# Shaping a nanobody against a DUF1857 protein

The target is a DUF1857 family protein from Streptomycetaceae. The site in question combines several strands with neighbouring helices and loops, and presents a mix of hydrophobic and charged side chains.

Target sequence: MQINVTEPVNDPSRPGQYVVTRAELWAGLLSKAEYAVPFVAGMTDCTVLERRPDGLVREVVVRGERIREDVVFQEGRRVSFHRQDARATWVIHNEIGEDEAGGLTLTFASEVEFHGPAADAGHDDEAVARMRAGTRQVVRNTLDVIRERVAARIAESEPEPVR

The binder is a nanobody, and its starting sequence is: QVQLVESGGGLVQAGGSLRLSCAASGFTFSTYNSAWYRQAPGKEREWVAAISPSRGTPRYADSVKGRFTISRDNAKNTVYLQMNSLKPEDTAVYYCNVFELDPLGYLFAYWGQGTQVTVSA

Computed backbone of the complex, before any changes:
Amino acid sequence: MQINVTEPVNDPSRPGQYVVTRAELWAGLLSKAEYAVPFVAGMTDCTVLERRPDGLVREVVVRGERIREDVVFQEGRRVSFHRQDARATWVIHNEIGEDEAGGLTLTFASEVEFHGPAADAGHDDEAVARMRAGTRQVVRNTLDVIRERVAARIAESEPEPVR
Amino acid sequence: QVQLVESGGGLVQAGGSLRLSCAASGFTFSTYNSAWYRQAPGKEREWVAAISPSRGTPRYADSVKGRFTISRDNAKNTVYLQMNSLKPEDTAVYYCNVFELDPLGYLFAYWGQGTQVTVSA
Repeated sequence: MQINVTEPVNDPSRPGQYVVTRAELWAGLLSKAEYAVPFVAGMTDCTVLERRPDGLVREVVVRGERIREDVVFQEGRRVSFHRQDARATWVIHNEIGEDEAGGLTLTFASEVEFHGPAADAGHDDEAVARMRAGTRQVVRNTLDVIRERVAARIAESEPEPVR
Repeated sequence: QVQLVESGGGLVQAGGSLRLSCAASGFTFSTYNSAWYRQAPGKEREWVAAISPSRGTPRYADSVKGRFTISRDNAKNTVYLQMNSLKPEDTAVYYCNVFELDPLGYLFAYWGQGTQVTVSA
């Protein structure tokens, strides 16, 4: 099963909107990889267990379940989340891109290979549609958190020269 | 609140049959995958059978193929396990399970409390 959802990062038609830079978007994705609780409804814990030059291993608690993830970075471009259990193998990418006009985009691309008890789960068109719609909402929530942080940082800089 | 309640376990002689039921409530059962697992004393819990919500082919562990049949009735929010040609090795607590894939790709499962099946020689 493959899900791919792309959203624009900035809206050039909105005057007064703070522009999110590629560096700020990347910092936001790294922040989510290290501590995802502000980004994910239902997540109550996110703990880095190991660090590597190109990634980390973390354990999250989501809807009461403890889940281990192996996270891989491609600097400035992509954060990838790997999970595996008896039911499926997952790879989820959070990827920075550009549209044809050079505008920044954020893509969440998921590949799920179902096996064992779950082997037919990816052939349910209604389940695929639900996951696509939910993935779009998660991309939008991620961007909302990043936009809010950028706006707050700029507001703090204007009244006081403090970071 | 999600609830799964198994029934139909008991004591049966080798070669006999039992039918397990799992009644579901508190969620949209028709959209969930359903499975049966079992755990014998001193062993790890193992998958037995699974069935997809709408178009899925039933799937079985090798140890039960040809003897067990999983089915579902979405109108009754119920999944069944028909167990035929039972062997003493089938003695275990049998657990009902449903699972979903959420938008972040996490896979969540709900479990019943289990029902005992004992197969005597």

Residues are numbered sequentially along each chain, without an antibody numbering scheme. All structures and effects on binding here come from computation, not measurement.

At the start, the binder's CDR3 loop supplies most of the contacts, while CDR2 and the nearby framework meet the target around P117 and D120.

Trial 1. The F108W mutant should bind about as well as the starting design. In CDR3, the phenylalanine rests against the target's V62, R63 and E65, whereas tryptophan touches only R63. The larger ring brings no apparent benefit, and the change is not kept.

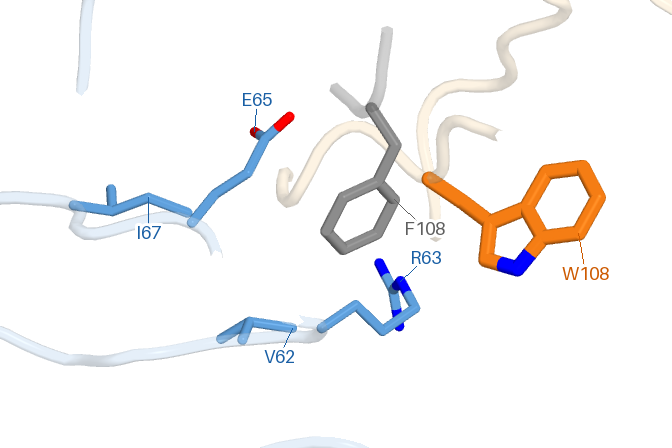
F108W beside target residues V62, R63, E65 and I67, with the old side chain gray, the new one orange and the target's residues blue. Each close-up shows one of several predicted models, with close polar atoms joined by dashes; some don't hold up in repeat predictions, and the text doesn't count them.

Trial 2. The A109E variant is predicted to bind more tightly than the starting design. This CDR3 position gives up a backbone hydrogen bond to the target's E65 and now lies against the target's R87. An acid near an arginine is plausibly favorable, although no salt bridge appears at this stage. This becomes the best design so far.

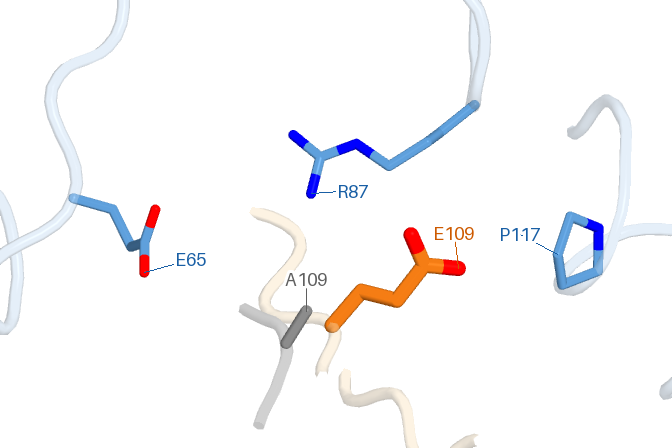
A109E with target residues E65, R87 and P117.

Trial 3. With F99I/L101N/Y106W/F108Q, predicted binding seems far weaker than for the best design so far, and the nanobody cannot be placed reliably. Before these CDR3 changes, L101 sits against the target's V112, F114 and M131. Binder Y106 fills a largely hydrophobic pocket lined by the target's M43, V60, V62 and I67, and hydrogen bonds to E69 and R83 there. A polar residue at 101 or a bulkier ring at 106 could be disruptive, but the four changes cannot be separated. All are dropped.

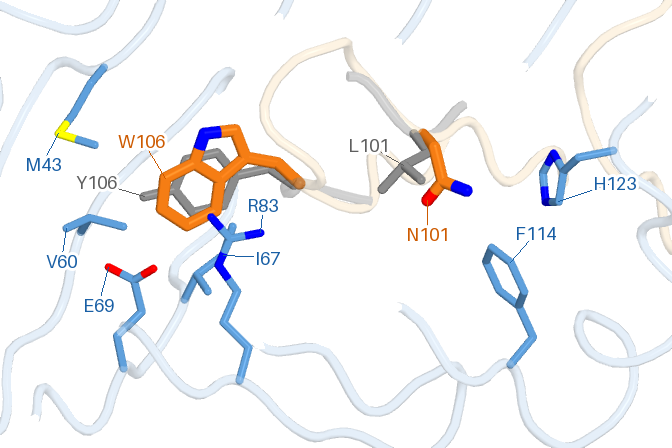
Y106W and L101N with target residues M43, V60, I67, E69, R83 and F114.

Trial 4. The F99W/L104N mutant should bind more avidly than the best design so far. Tryptophan keeps the phenylalanine's contacts with the target's A118 and A121 and extends to F114. Asparagine stays against the target's V40 and V138, though a backbone hydrogen bond to R83 disappears. The broader aromatic surface may help, but this trial alone cannot assign credit. Both changes carry forward.

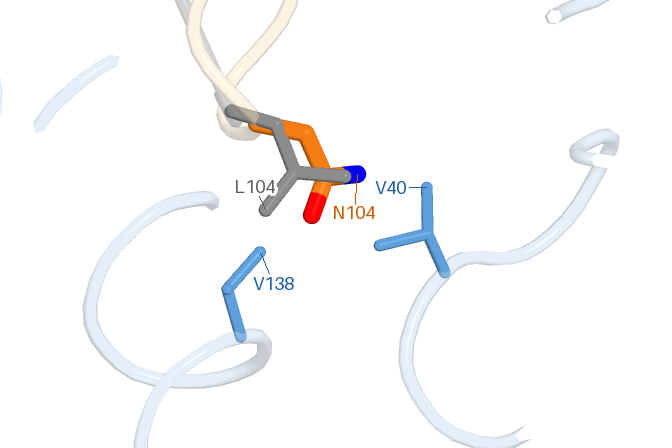
L104N with target residues V40 and V138.

Trial 5. S52T gives tighter predicted binding than the best design so far. In CDR2, threonine preserves the serine's hydrogen bond to the target's D124 and adds contact with D120. Next door, binder P53 settles against D124 and binder S54 gains a hydrogen bond to the target's E126. The extra methyl group probably improves the fit while leaving the hydroxyl available to this acidic patch. The change is kept.

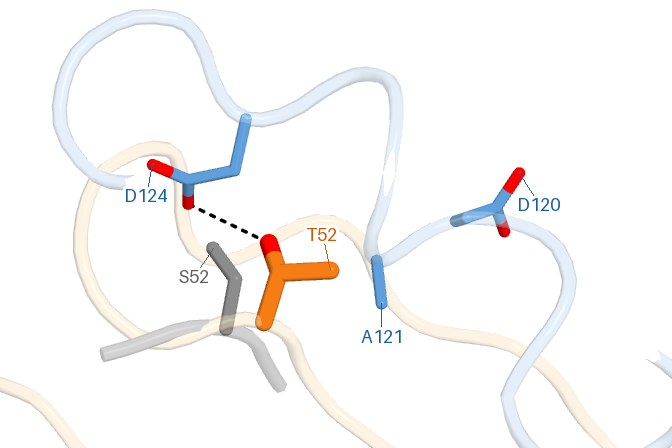
S52T with target residues D120, A121 and D124.

Trial 6. It seems that S54T/L101M/P103L/F108Y binds far less strongly in the model than the best design so far. Position 54 loses its hydrogen bonds to the target's D124 and E126. In CDR3, position 101 loses the target's W90, 103 loses M131, and 108 retains only R63. Even fairly conservative swaps can thin an interface when combined, though no single culprit is identifiable. None is kept.

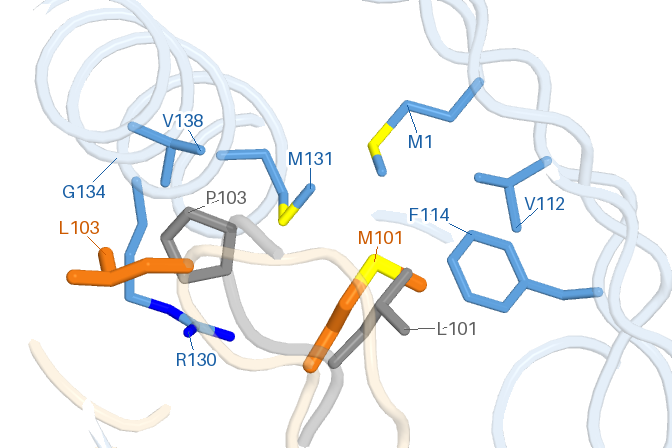
L101M and P103L with target residues V112, F114, R130, M131, G134 and V138.

Trial 7. The P53S/W99E/G105E/Y106F mutant should bind much less avidly than the best design so far. Positions 53 and 99 no longer hold steady contact with the target. Phenylalanine occupies the tyrosine's pocket but has no hydroxyl to bond with the target's E69. Glutamate at 105 keeps the glycine's backbone bonds and reaches the target's I92 and S110, suggesting there is room for a side chain. The losses presumably outweigh that gain, and the set is discarded.

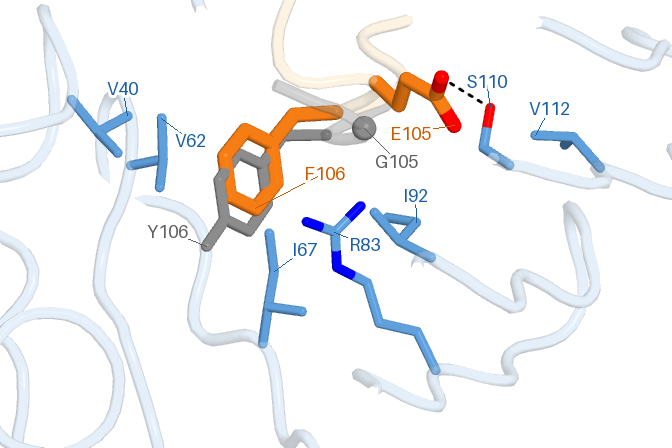
Y106F and G105E with target residues V40, V62, I67, R83, I92 and S110.

Trial 8. The W99F variant is expected to bind less tightly than the best design so far. Both rings touch the target's R87, F114, A118 and A121, so the contacts alone do not explain the difference. Tryptophan may simply cover that surface more fully. This reversal isolates one change from trial 4 and supports keeping W99.

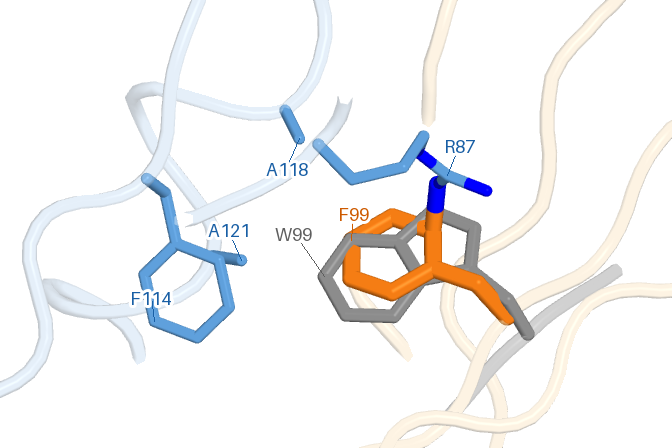
W99F with target residues R87, F114, A118 and A121.

Trial 9. T52I appears to bind far less strongly than the best design so far, according to the prediction. Isoleucine still touches the target's D120 and D124, but its side chain cannot hydrogen bond to D124. Binder P53 also loses D124, and binder S54 loses its bond to the target's E126. Since serine and threonine both fare better, the hydroxyl is probably what matters most. T52 stays.

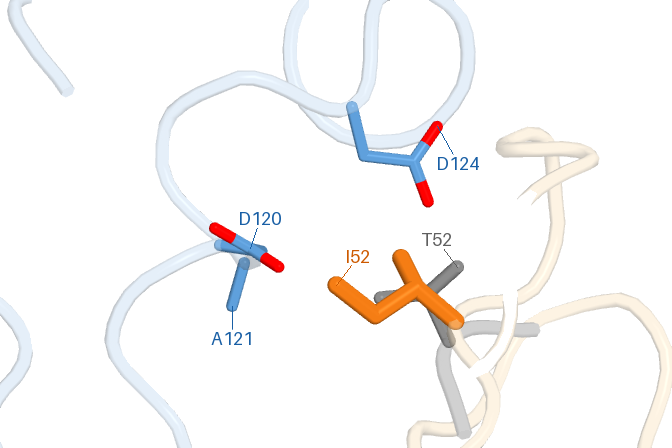
T52I with target residues D120, A121 and D124.

Trial 10. The L101K/N104D/G105K/Y106N mutant should bind far less avidly than the best design so far, and no dependable binding arrangement emerges. The changes put charges where the binder meets the target's F114, M131, V40 and V138, and remove the ring from the pocket around V60 and I67. Burying charges while emptying a pocket is likely costly, though the individual effects are unknown. These changes are dropped.

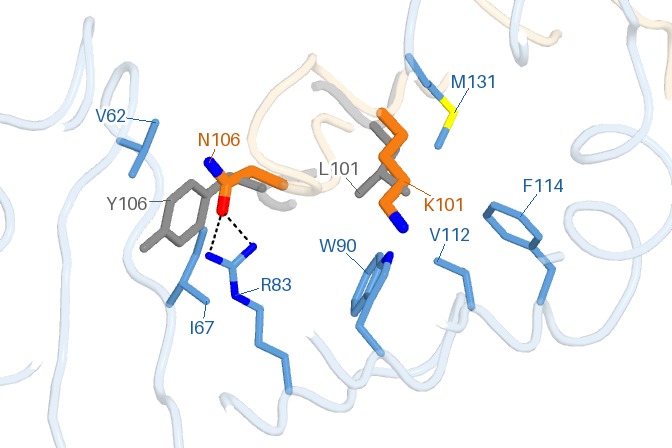
Y106N and L101K with target residues V62, I67, R83, W90, V112, F114 and M131.

Trial 11. The T31L/A50I/G105L/F108I variant is predicted to bind more tightly than the best design so far. In CDR1, L31 stays against the target's R130 and adds a backbone hydrogen bond to it. In CDR2, I50 rests on the target's P117, which alanine only grazes. L105 preserves the backbone bonds to the target's R83 and W90 and adds hydrophobic contact with I92, while I108 keeps only R63. Filling spare space at 50 and 105 is a plausible explanation, but neither is tested alone. All four carry forward.

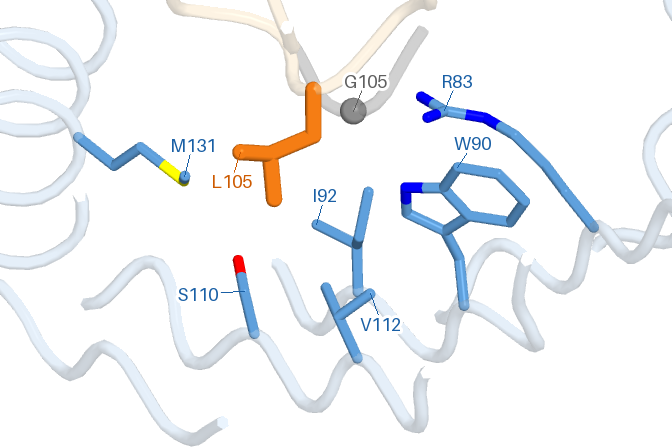
G105L with target residues R83, W90, I92, S110, V112 and M131.

Trial 12. With R55K, modelled binding seems about as strong as for the best design so far. In CDR2, lysine keeps the arginine's hydrogen bonds to the target's H123 and D124 but loses the salt bridge to D125. That bridge may contribute little, or added contact with H123 may compensate. R55 is retained.

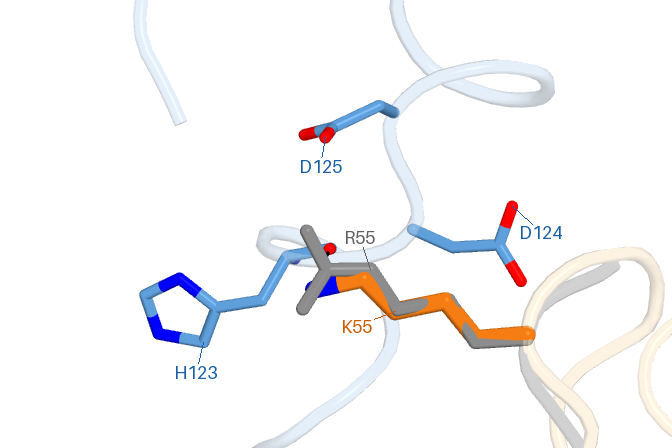
R55K with target residues H123, D124 and D125.

Trial 13. The Y106P/E109D mutant should bind much less avidly than the best design so far, and its position on the target becomes uncertain. Proline can neither fill the tyrosine's pocket nor replace its hydrogen bonds to the target's E69 and R83, and it constrains the backbone. Aspartate shortens a side chain that by now forms a salt bridge with the target's R87. Losing the tyrosine looks the more serious, but either change could contribute. Neither is kept.

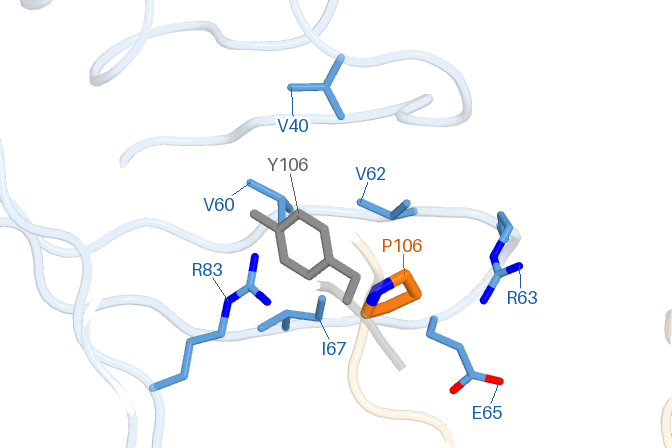
Y106P with target residues V40, V60, V62, R63, I67 and R83.

Trial 14. N104V gives far weaker predicted binding than the best design so far. Both residues touch the target's V40 and make a backbone hydrogen bond to R83, but valine trades the target's V138 for V62. Several CDR2 contacts with the acidic patch also disappear. Leucine is accommodated here in earlier designs, so hydrophobicity is an unlikely cause. Valine's branching next to the backbone may instead fit the loop poorly. N104 stays.

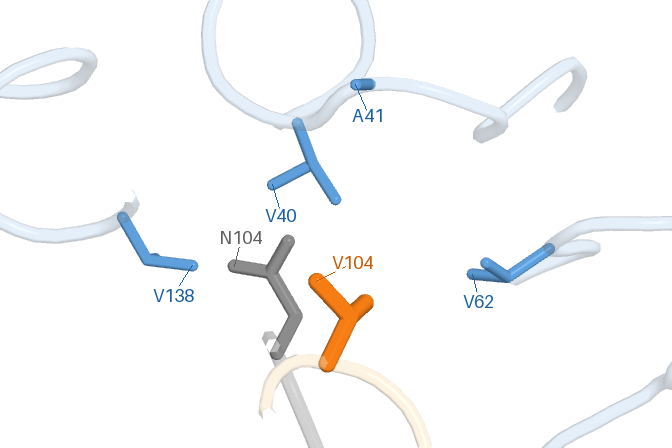
N104V with target residues V40, A41, V62 and V138.

Trial 15. It seems that L107D binds far less strongly in the model than the best design so far. The CDR3 leucine lies against the target's R87. Aspartate gives up that contact and forms a salt bridge with the target's R83, but also sits near the like charge of D85. The nanobody shifts, losing contacts in CDR1 and CDR2. Repulsion and lost packing probably outweigh the new bridge, and the change is dropped.

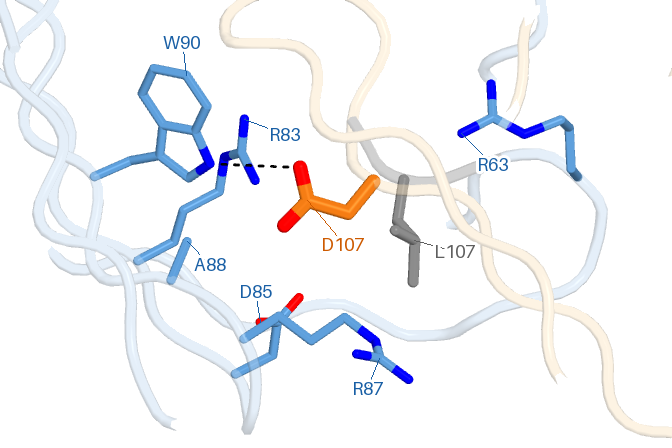
L107D with target residues R63, R83, D85 and R87.

The best design overall comes from trial 11 and carries T31L/A50I/S52T/F99W/L104N/G105L/F108I/A109E. It is predicted to bind far better than the starting design, with a confidently modelled interface.

Final sequence: QVQLVESGGGLVQAGGSLRLSCAASGFTFSLYNSAWYRQAPGKEREWVAIITPSRGTPRYADSVKGRFTISRDNAKNTVYLQMNSLKPEDTAVYYCNVWELDPNLYLIEYWGQGTQVTVSA

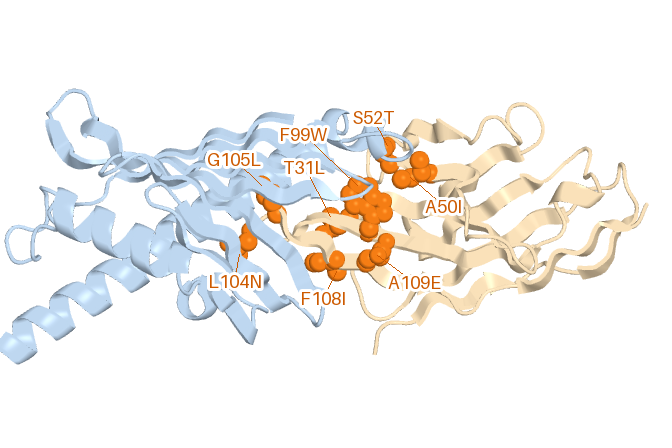
The final complex, with the target pale blue, the binder pale orange and the side chains that differ from the start as orange spheres.

What does this target want from a binder? The predictions favor a CDR3 that covers its hydrophobic surfaces while meeting the polar groups among them. Binder Y106 supplies a ring for the pocket around the target's V60 and I67, plus hydrogen bonds to E69 and R83. Binder L101 and W99 cover the region around the target's F114. Every variant altering 101 or 106 fares much worse, although always with other changes present.

Nearby, the predictions favor asparagine over valine at binder position 104, leucine over aspartate at 107, and glutamate at 109 facing the target's R87. L105, I50 and L31 are favored as part of a group, while positions 55 and 108 allow some variation.

In CDR2, the predictions favor small hydroxyl side chains facing the target's D124 and E126, especially threonine at 52. They argue against removing that hydroxyl, shrinking the ring at 99, loading the hydrophobic tip of CDR3 with charges, or placing an acid beside the target's D85.